How can a binder grip a surface where greasy and charged side chains lie side by side? This site on a DUF488 domain-containing protein mixes leucines, valine and proline with arginines, acidic residues and the polar backbone of a strand. A nanobody binding here must repay each polar group for the water it displaces. All structures and binding outcomes below come from computation, and none has been measured at the bench.

Target sequence: MTVVERRLWTIGFTKKSAEHFFNSLRDAGVKRLIDVRLNNISQLAGFAKRDDLRFFLKDLAGIEYSHLLDLAPLEGMLDAYKKKRISWAAYELQFLQLMRDRRIEEVLPRELFDASCLLCSEDTPHHCHRRLVAEYLQGHWKDFSVRHLR

Starting nanobody: QVQLQESGGGLVQAGGSLRVSCAASGRTSGFGYVAWFRQAPGKEREFLAAMARSGATEYGDSVRGRFTISRDYAKNSVDLQLDGLRPEDTAVYYCAAGTPYDYGDAPEDYLYWGQGTQVTVSS

Folding the sequences together gives this model.
Amino acid sequence: MTVVERRLWTIGFTKKSAEHFFNSLRDAGVKRLIDVRLNNISQLAGFAKRDDLRFFLKDLAGIEYSHLLDLAPLEGMLDAYKKKRISWAAYELQFLQLMRDRRIEEVLPRELFDASCLLCSEDTPHHCHRRLVAEYLQGHWKDFSVRHLR
Amino acid sequence: QVQLQESGGGLVQAGGSLRVSCAASGRTSGFGYVAWFRQAPGKEREFLAAMARSGATEYGDSVRGRFTISRDYAKNSVDLQLDGLRPEDTAVYYCAAGTPYDYGDAPEDYLYWGQGTQVTVSS
Repeated sequence: MTVVERRLWTIGFTKKSAEHFFNSLRDAGVKRLIDVRLNNISQLAGFAKRDDLRFFLKDLAGIEYSHLLDLAPLEGMLDAYKKKRISWAAYELQFLQLMRDRRIEEVLPRELFDASCLLCSEDTPHHCHRRLVAEYLQGHWKDFSVRHLR
Repeated sequence: QVQLQESGGGLVQAGGSLRVSCAASGRTSGFGYVAWFRQAPGKEREFLAAMARSGATEYGDSVRGRFTISRDYAKNSVDLQLDGLRPEDTAVYYCAAGTPYDYGDAPEDYLYWGQGTQVTVSS
């Protein structure tokens, strides 16, 4: 059976110029940016503030924007991790359990993630839930490949 | 075609509680979010809460900790529990539904609306 490979990217906006960020998405062929942040309206986000980001994606690159709370952490676990009350390992376990409890692979259509990119703030994916989401979905949807844009 | 019907509004004294319910009929398979808004006379519609199909929720800042959104599977409804009510909570409460994937906290993010149910809080 021939399996058509689908592509899911991830990206963070920290330590990126707007030019680099939008060019990376466009050059990769991203069709939709999926925001997995709990908070996407902070003034500190710069070009990645929700309304500005939606406008720039559409106008500069023809990229659609969606914010999926289904893929965001709970406020309590995110706060605990950021304030170092729990380790990354503990956060990872709690976040993966949250994705299982929400049954995201069942309630979200796989087609939404084809040629899509998960957005979080962190520079690298190592300690970011965008990686956990990507790996979780890839584990359930075997025809997806994941690449982390830098 | 989607129809949304709110119920449960009424008159209550300050400090009291009410539960408002949103029943949906028609083609509902495409909904990702159901939200509650309210509108007081002379004001714009204010976001109160939203629930995703997955059960993920979000609340407006003015009602966080007092209002609770939940799904009632027996009634096939999305309910908003209104606790600690104050006279400034007096408004028409609206149920809204939007596209399956895109969360929003503004009225323009939602495609379908109910007719509203009046909640009046006396002092």

Residues are numbered sequentially along each chain, not by an antibody scheme. At the start, Tyr33 in the binder's CDR1 loop hydrogen-bonds to the backbone of target Leu69. CDR2 lies against target Leu69, Asp70, Arg102 and Val107, while CDR3 reaches target Arg50, His67, Leu69, Pro109 and Leu112. Each round edits the best design so far, called the incumbent.

Problem 1. What comes of Y33D+D102G+D105S, spanning CDR1 and CDR3?

Solution. The variant scores below the incumbent and is dropped. Binder Tyr33 and Asp102 originally hydrogen-bond to the target backbone at Leu69 and His67, and binder Asp105 forms a salt bridge with target Arg50. The edited binder cannot be placed reliably, so its contacts are unknown, and no single edit can be blamed.

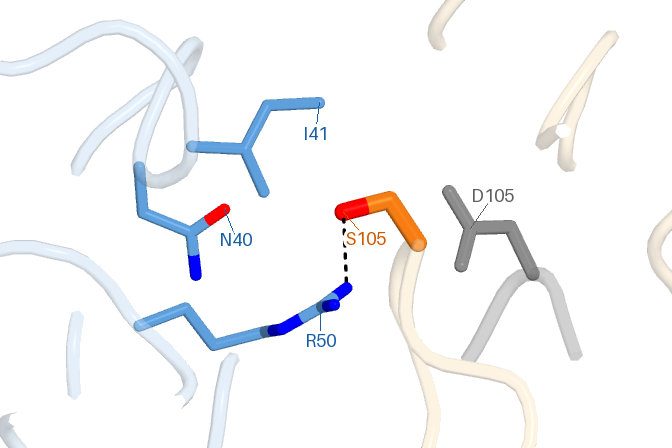
D105S is shown with the old side chain gray, the new one orange, and target Asn40, Ile41 and Arg50 blue. The close-ups each come from a single predicted structure, whose polar contacts are dashed; the text goes by what most predictions agree on, which may be fewer bonds.

Problem 2. How does D102Y fare in CDR3?

Solution. It is disfavored by the calculation. A large aromatic replaces the short acid that bonds to the backbone of target His67, and no trustworthy pose emerges. A compact hydrogen-bond acceptor may suit this spot better, and the binder keeps Asp102.

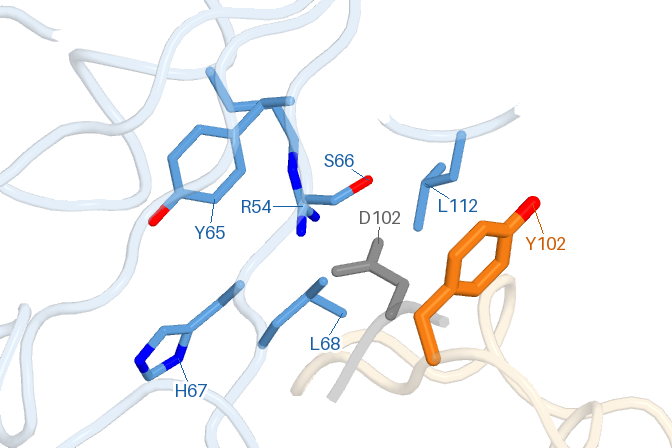
D102Y is shown near target Arg54, Ser66 and His67.

Problem 3. What does G98R do near the start of CDR3?

Solution. It outperforms the incumbent in silico and is carried forward. Neither glycine nor arginine touches the target steadily, and binder Arg53 loses its packing against target Val107, so the contacts do not explain the gain. Replacing a flexible glycine might restrain the loop.

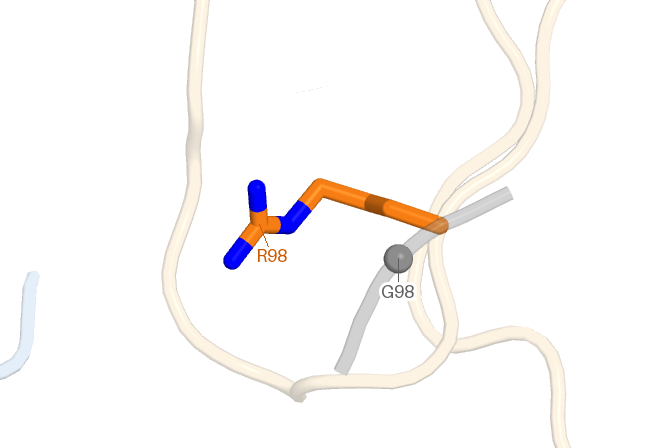
G98R is shown with no target residue close enough to draw.

Problem 4. What follows from S54A+P100T, in CDR2 and CDR3?

Solution. The pair is predicted to boost binding, and both edits stay. Binder Ser54 hydrogen-bonds to target Asp70 and rests against it and target Arg102. Alanine keeps that packing, adds target Val107, and bonds to target Asp70 through its backbone. The backbones of binder Gly55 and Ala56 now bond to the same aspartate, and binder Arg53 regains target Val107.

The loop appears to cradle the carboxylate with its amides, which needs no serine hydroxyl. Binder position 100 makes no steady contact before or after, but its contribution cannot be separated out.

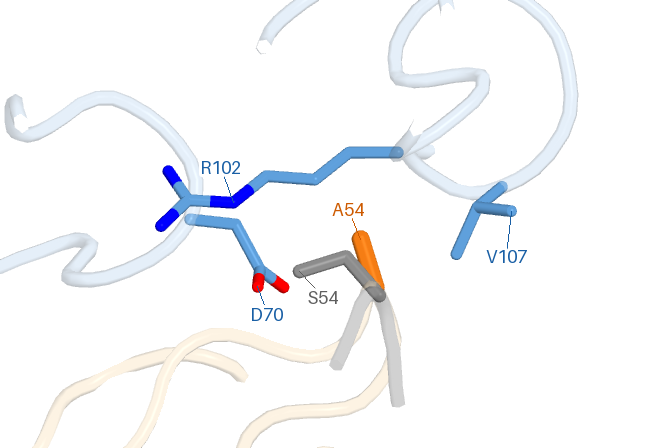
S54A is shown with target Asp70, Arg102 and Val107.

Problem 5. What happens when D105K reverses a charge in CDR3?

Solution. The result is expected to be a weaker binder and is set aside. The salt bridge to target Arg50 disappears, and lysine finds no lasting partner. A positive side chain is plausibly a poor neighbor for that arginine.

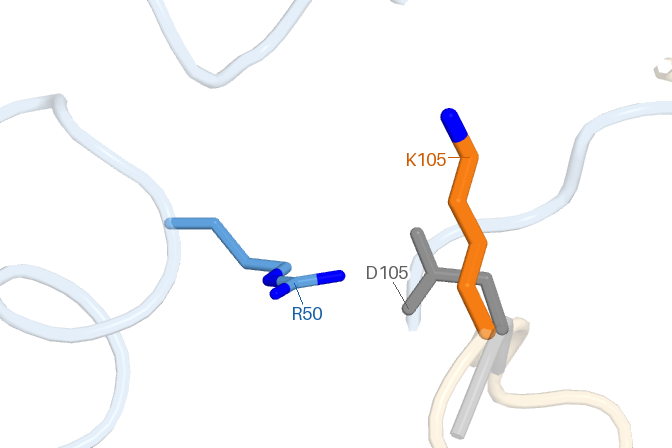
D105K is shown beside target Arg50.

Problem 6. How does Y33T+D105W compare with the incumbent?

Solution. It underperforms in silico. In the incumbent, Tyr33 bonds to the backbone of target His67 and Leu69 and leans on the latter, whereas threonine holds no steady contact. Binder Trp105 trades the salt bridge for packing against target Ile41 and Arg50. Binder Asp102 also stops packing against target Ser66, and binder Tyr103 loses its backbone bond and packing with target His67. Either edit could be responsible, and neither is kept.

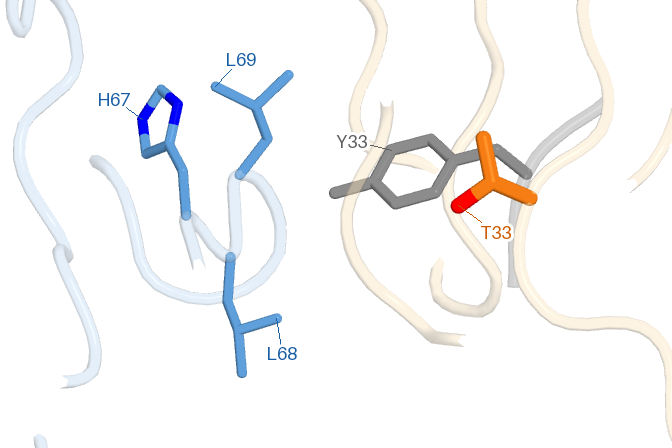
Y33T is shown with target His67, Leu68 and Leu69.

Problem 7. Where does A54S+R98M+D105Y land?

Solution. It scores below the incumbent, which stands. Binder Ser54 still bonds to target Asp70 but gives up target Val107, and binder Gly55 and Ala56 lose their backbone bonds to that aspartate. Binder Met98, like the arginine, has no steady contact. Binder Tyr105 replaces the salt bridge with a hydrogen bond to target Arg50, packing against it and target Ile41, while binder Glu58 settles against target Leu69. The CDR2 changes largely reverse round 4, suggesting that alanine supports the cradle, though neither round isolates it.

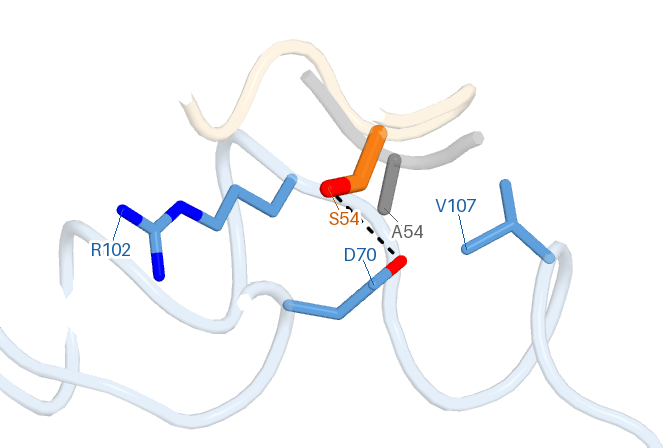
A54S is shown with target Asp70, Arg102 and Val107.

Problem 8. What is the effect of A56L in CDR2?

Solution. It is predicted to diminish binding sharply and is discarded. Binder Ala56 nestles against target Leu69 and Asp70 while its backbone bonds to the latter. Leucine yields no reliable pose, perhaps because its bulk keeps that backbone from approaching.

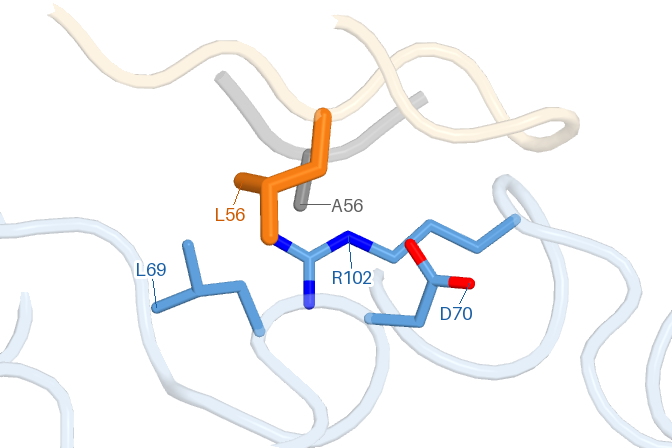
A56L is shown with target Leu69, Asp70 and Arg102.

Problem 9. How does the design respond to D105L in CDR3?

Solution. The calculation disfavors it, so the aspartate remains. Leucine only grazes target Ile41 and Arg50, apparently too little to repay the lost salt bridge in this design.

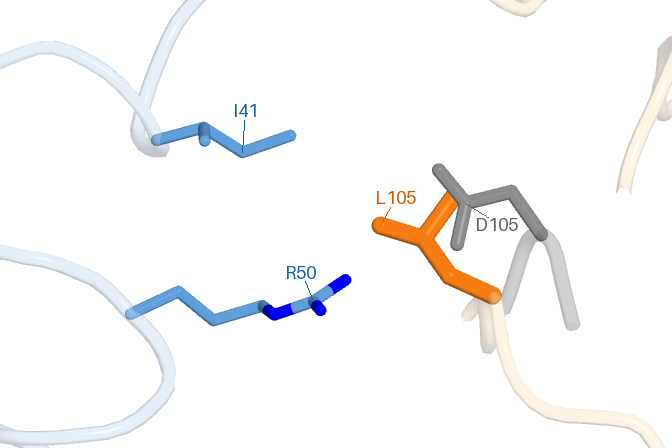
D105L is shown near target Ile41 and Arg50.

Problem 10. What about Y33E+A56G, in CDR1 and CDR2?

Solution. This pair scores far below the incumbent and is dropped. It removes the binder tyrosine that bonds to target His67 and Leu69, along with the methyl group lying against target Leu69 and Asp70. Glycine may also loosen the loop, but the pose is uncertain and the two effects cannot be separated.

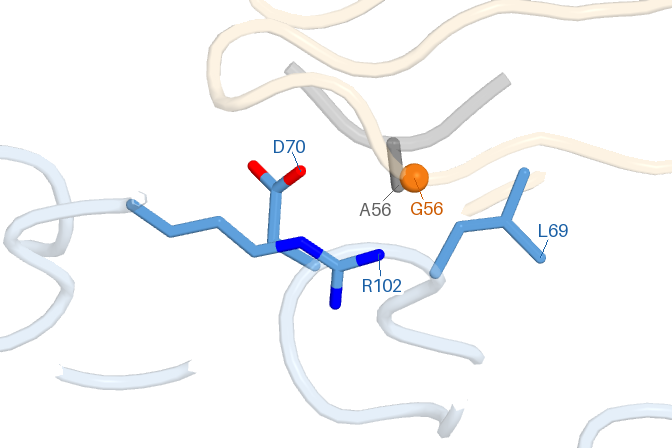
A56G is shown with target Leu69, Asp70 and Arg102.

Problem 11. What does A56V bring to CDR2?

Solution. Much weaker binding is predicted, and alanine stays. The model finds no dependable placement to compare with alanine's fit against target Leu69 and Asp70. Valine is smaller than leucine but branches next to the backbone, so even two extra methyl groups seem to crowd or distort this turn.

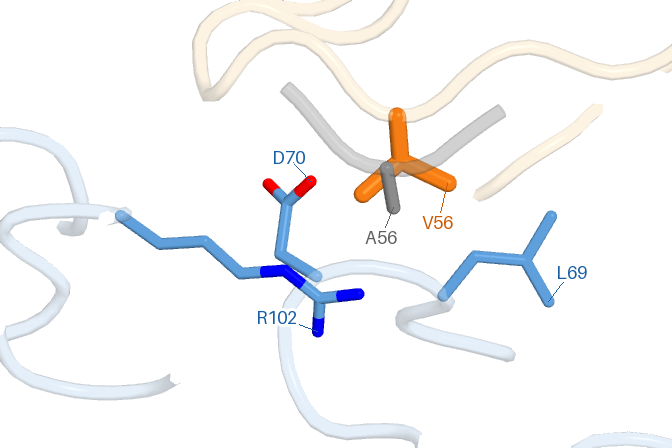
A56V is shown with target Leu69, Asp70 and Arg102.

Problem 12. How does Y33N fare in CDR1?

Solution. It underperforms the incumbent in silico and is not kept. Asparagine maintains none of tyrosine's contacts with target His67 and Leu69, although binder Asp102 gains a hydrogen bond to target Ser66. Polarity alone is evidently insufficient: tyrosine probably supplies both the reach to the strand and a ring to pack against it.

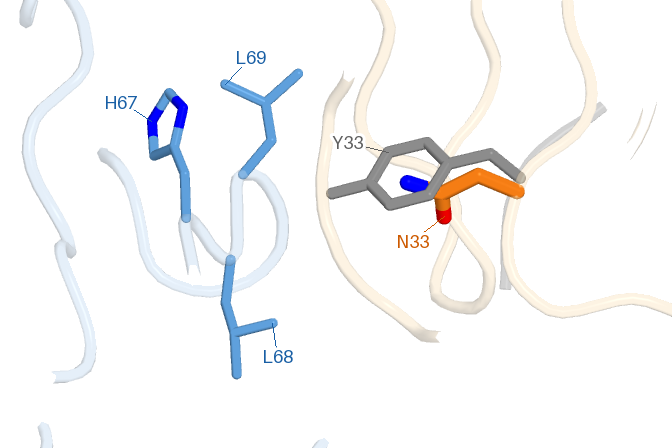
Y33N is shown with target His67, Leu68 and Leu69.

Problem 13. What happens when E58D shortens an acid in CDR2?

Solution. The edit is favored by the calculation and joins the incumbent. Glutamate brushes target Leu38 and Leu69, while aspartate brushes only the latter. Drawing a charge back from these leucines might help, but such faint contacts explain little.

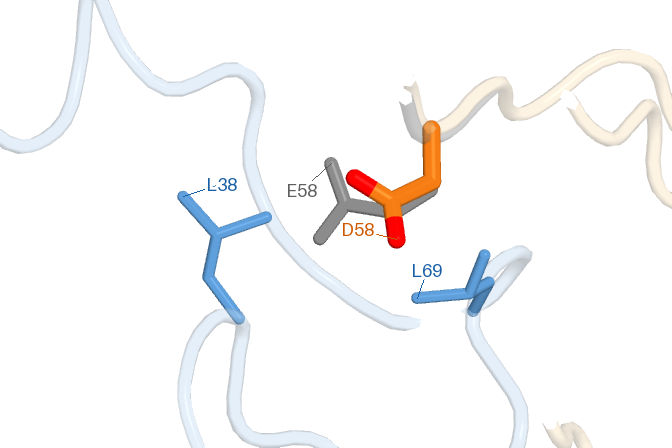
E58D is shown near target Leu38 and Leu69.

Problem 14. What happens when D102E lengthens an acid in CDR3?

Solution. The edit is strongly disfavored by the calculation and left behind. In the incumbent, Asp102 forms a salt bridge with target Arg54, rests on target Ser66 and bonds to the backbone of target His67. Glutamate pairs with target Arg32 instead, and bonds to target Ser66 in place of His67.

Binder Tyr33 also loses its bond to target His67, and binder Tyr101 leaves target Leu68 and Leu112 while gaining a bond to the backbone of target Val107. With the charge unchanged, one extra methylene seems enough to shift the surrounding interface.

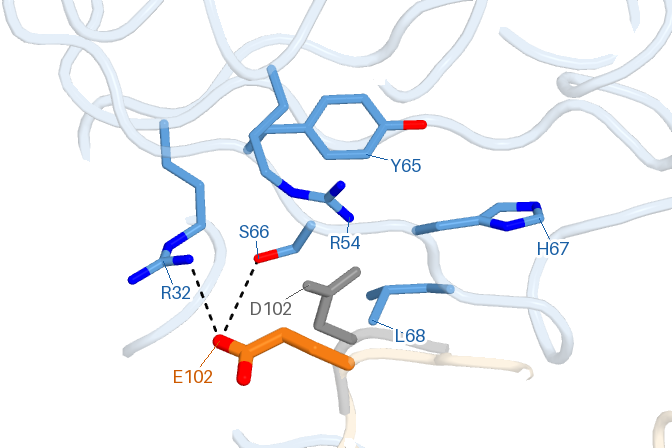
D102E is shown with target Arg32, Arg54, Ser66 and His67.

Problem 15. What results from V34T+D105M+A106R, in CDR1 and CDR3?

Solution. This design is expected to be a stronger binder and becomes the incumbent. None of the new side chains contacts the target steadily, nor do the binder valine and alanine they replace, and the salt bridge to target Arg50 is gone. The contacts leave the gain unexplained, and no one edit can claim it. The bridge is nevertheless dispensable in this combination.

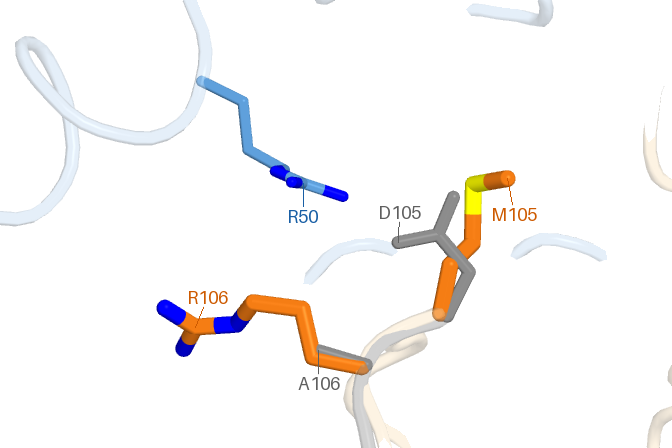
D105M and A106R are shown with target Arg50.

Problem 16. What results from A52K+G55Y+A56Y, all in CDR2?

Solution. It underperforms by a wide margin in silico, and the incumbent holds. Binder Ala52 lightly touches target Leu69 and Asp70, while binder Gly55 and Ala56 offer their backbones to that aspartate. No credible pose is found with three large replacements. Crowding would fit the earlier results at binder position 56, though each edit's share is unknown.

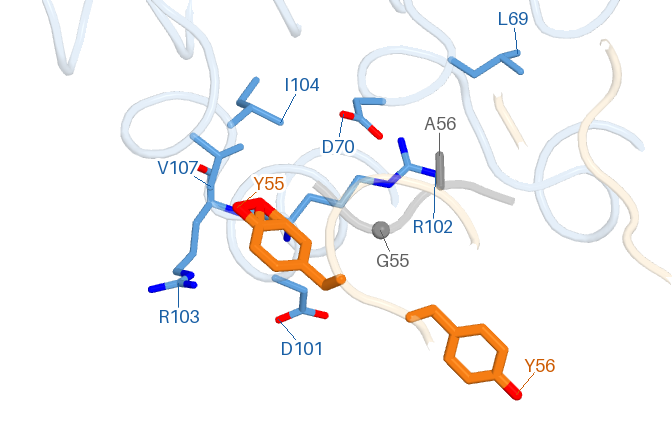
G55Y and A56Y are shown near target Leu69, Asp70, Arg102 and Val107.

The best design overall comes from round 15 and carries V34T+S54A+E58D+G98R+P100T+D105M+A106R. It scores far above the starting nanobody, and its interface is predicted with confidence.

Final sequence: QVQLQESGGGLVQAGGSLRVSCAASGRTSGFGYTAWFRQAPGKEREFLAAMARAGATDYGDSVRGRFTISRDYAKNSVDLQLDGLRPEDTAVYYCAARTTYDYGMRPEDYLYWGQGTQVTVSS

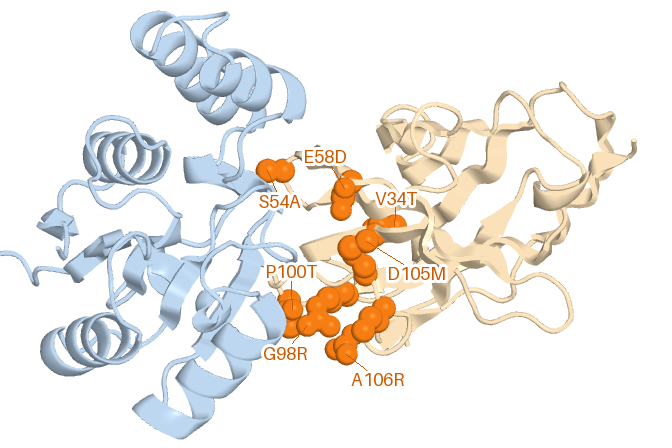
The final complex is shown with the target pale blue, the binder pale orange, and side chains that differ from the start as orange spheres.

The predictions favor a binder that satisfies the target's strand backbone and surrounds target Asp70. Along the strand, binder Tyr33 bonds to target His67 and Leu69, and binder Tyr103 packs against both while pairing backbones with His67. Binder position 102 is best served by aspartate, which links target His67 and Arg54. The aromatic binder Tyr101 covers target Leu68, Leu108, Pro109 and Leu112, though neither it nor binder Tyr103 is ever varied.

Around target Asp70, the favored arrangement uses the backbone of binder residues 53 to 56, with small Ala54, Gly55 and Ala56. Binder Asp58 and Arg98 are also preferred, despite little or no contact. At binder position 105, aspartate scores above lysine or leucine, yet methionine is accommodated alongside Thr34 and Arg106. The calculations advise against shortening the binder's Tyr33, lengthening its Asp102 or adding bulk at its Ala56.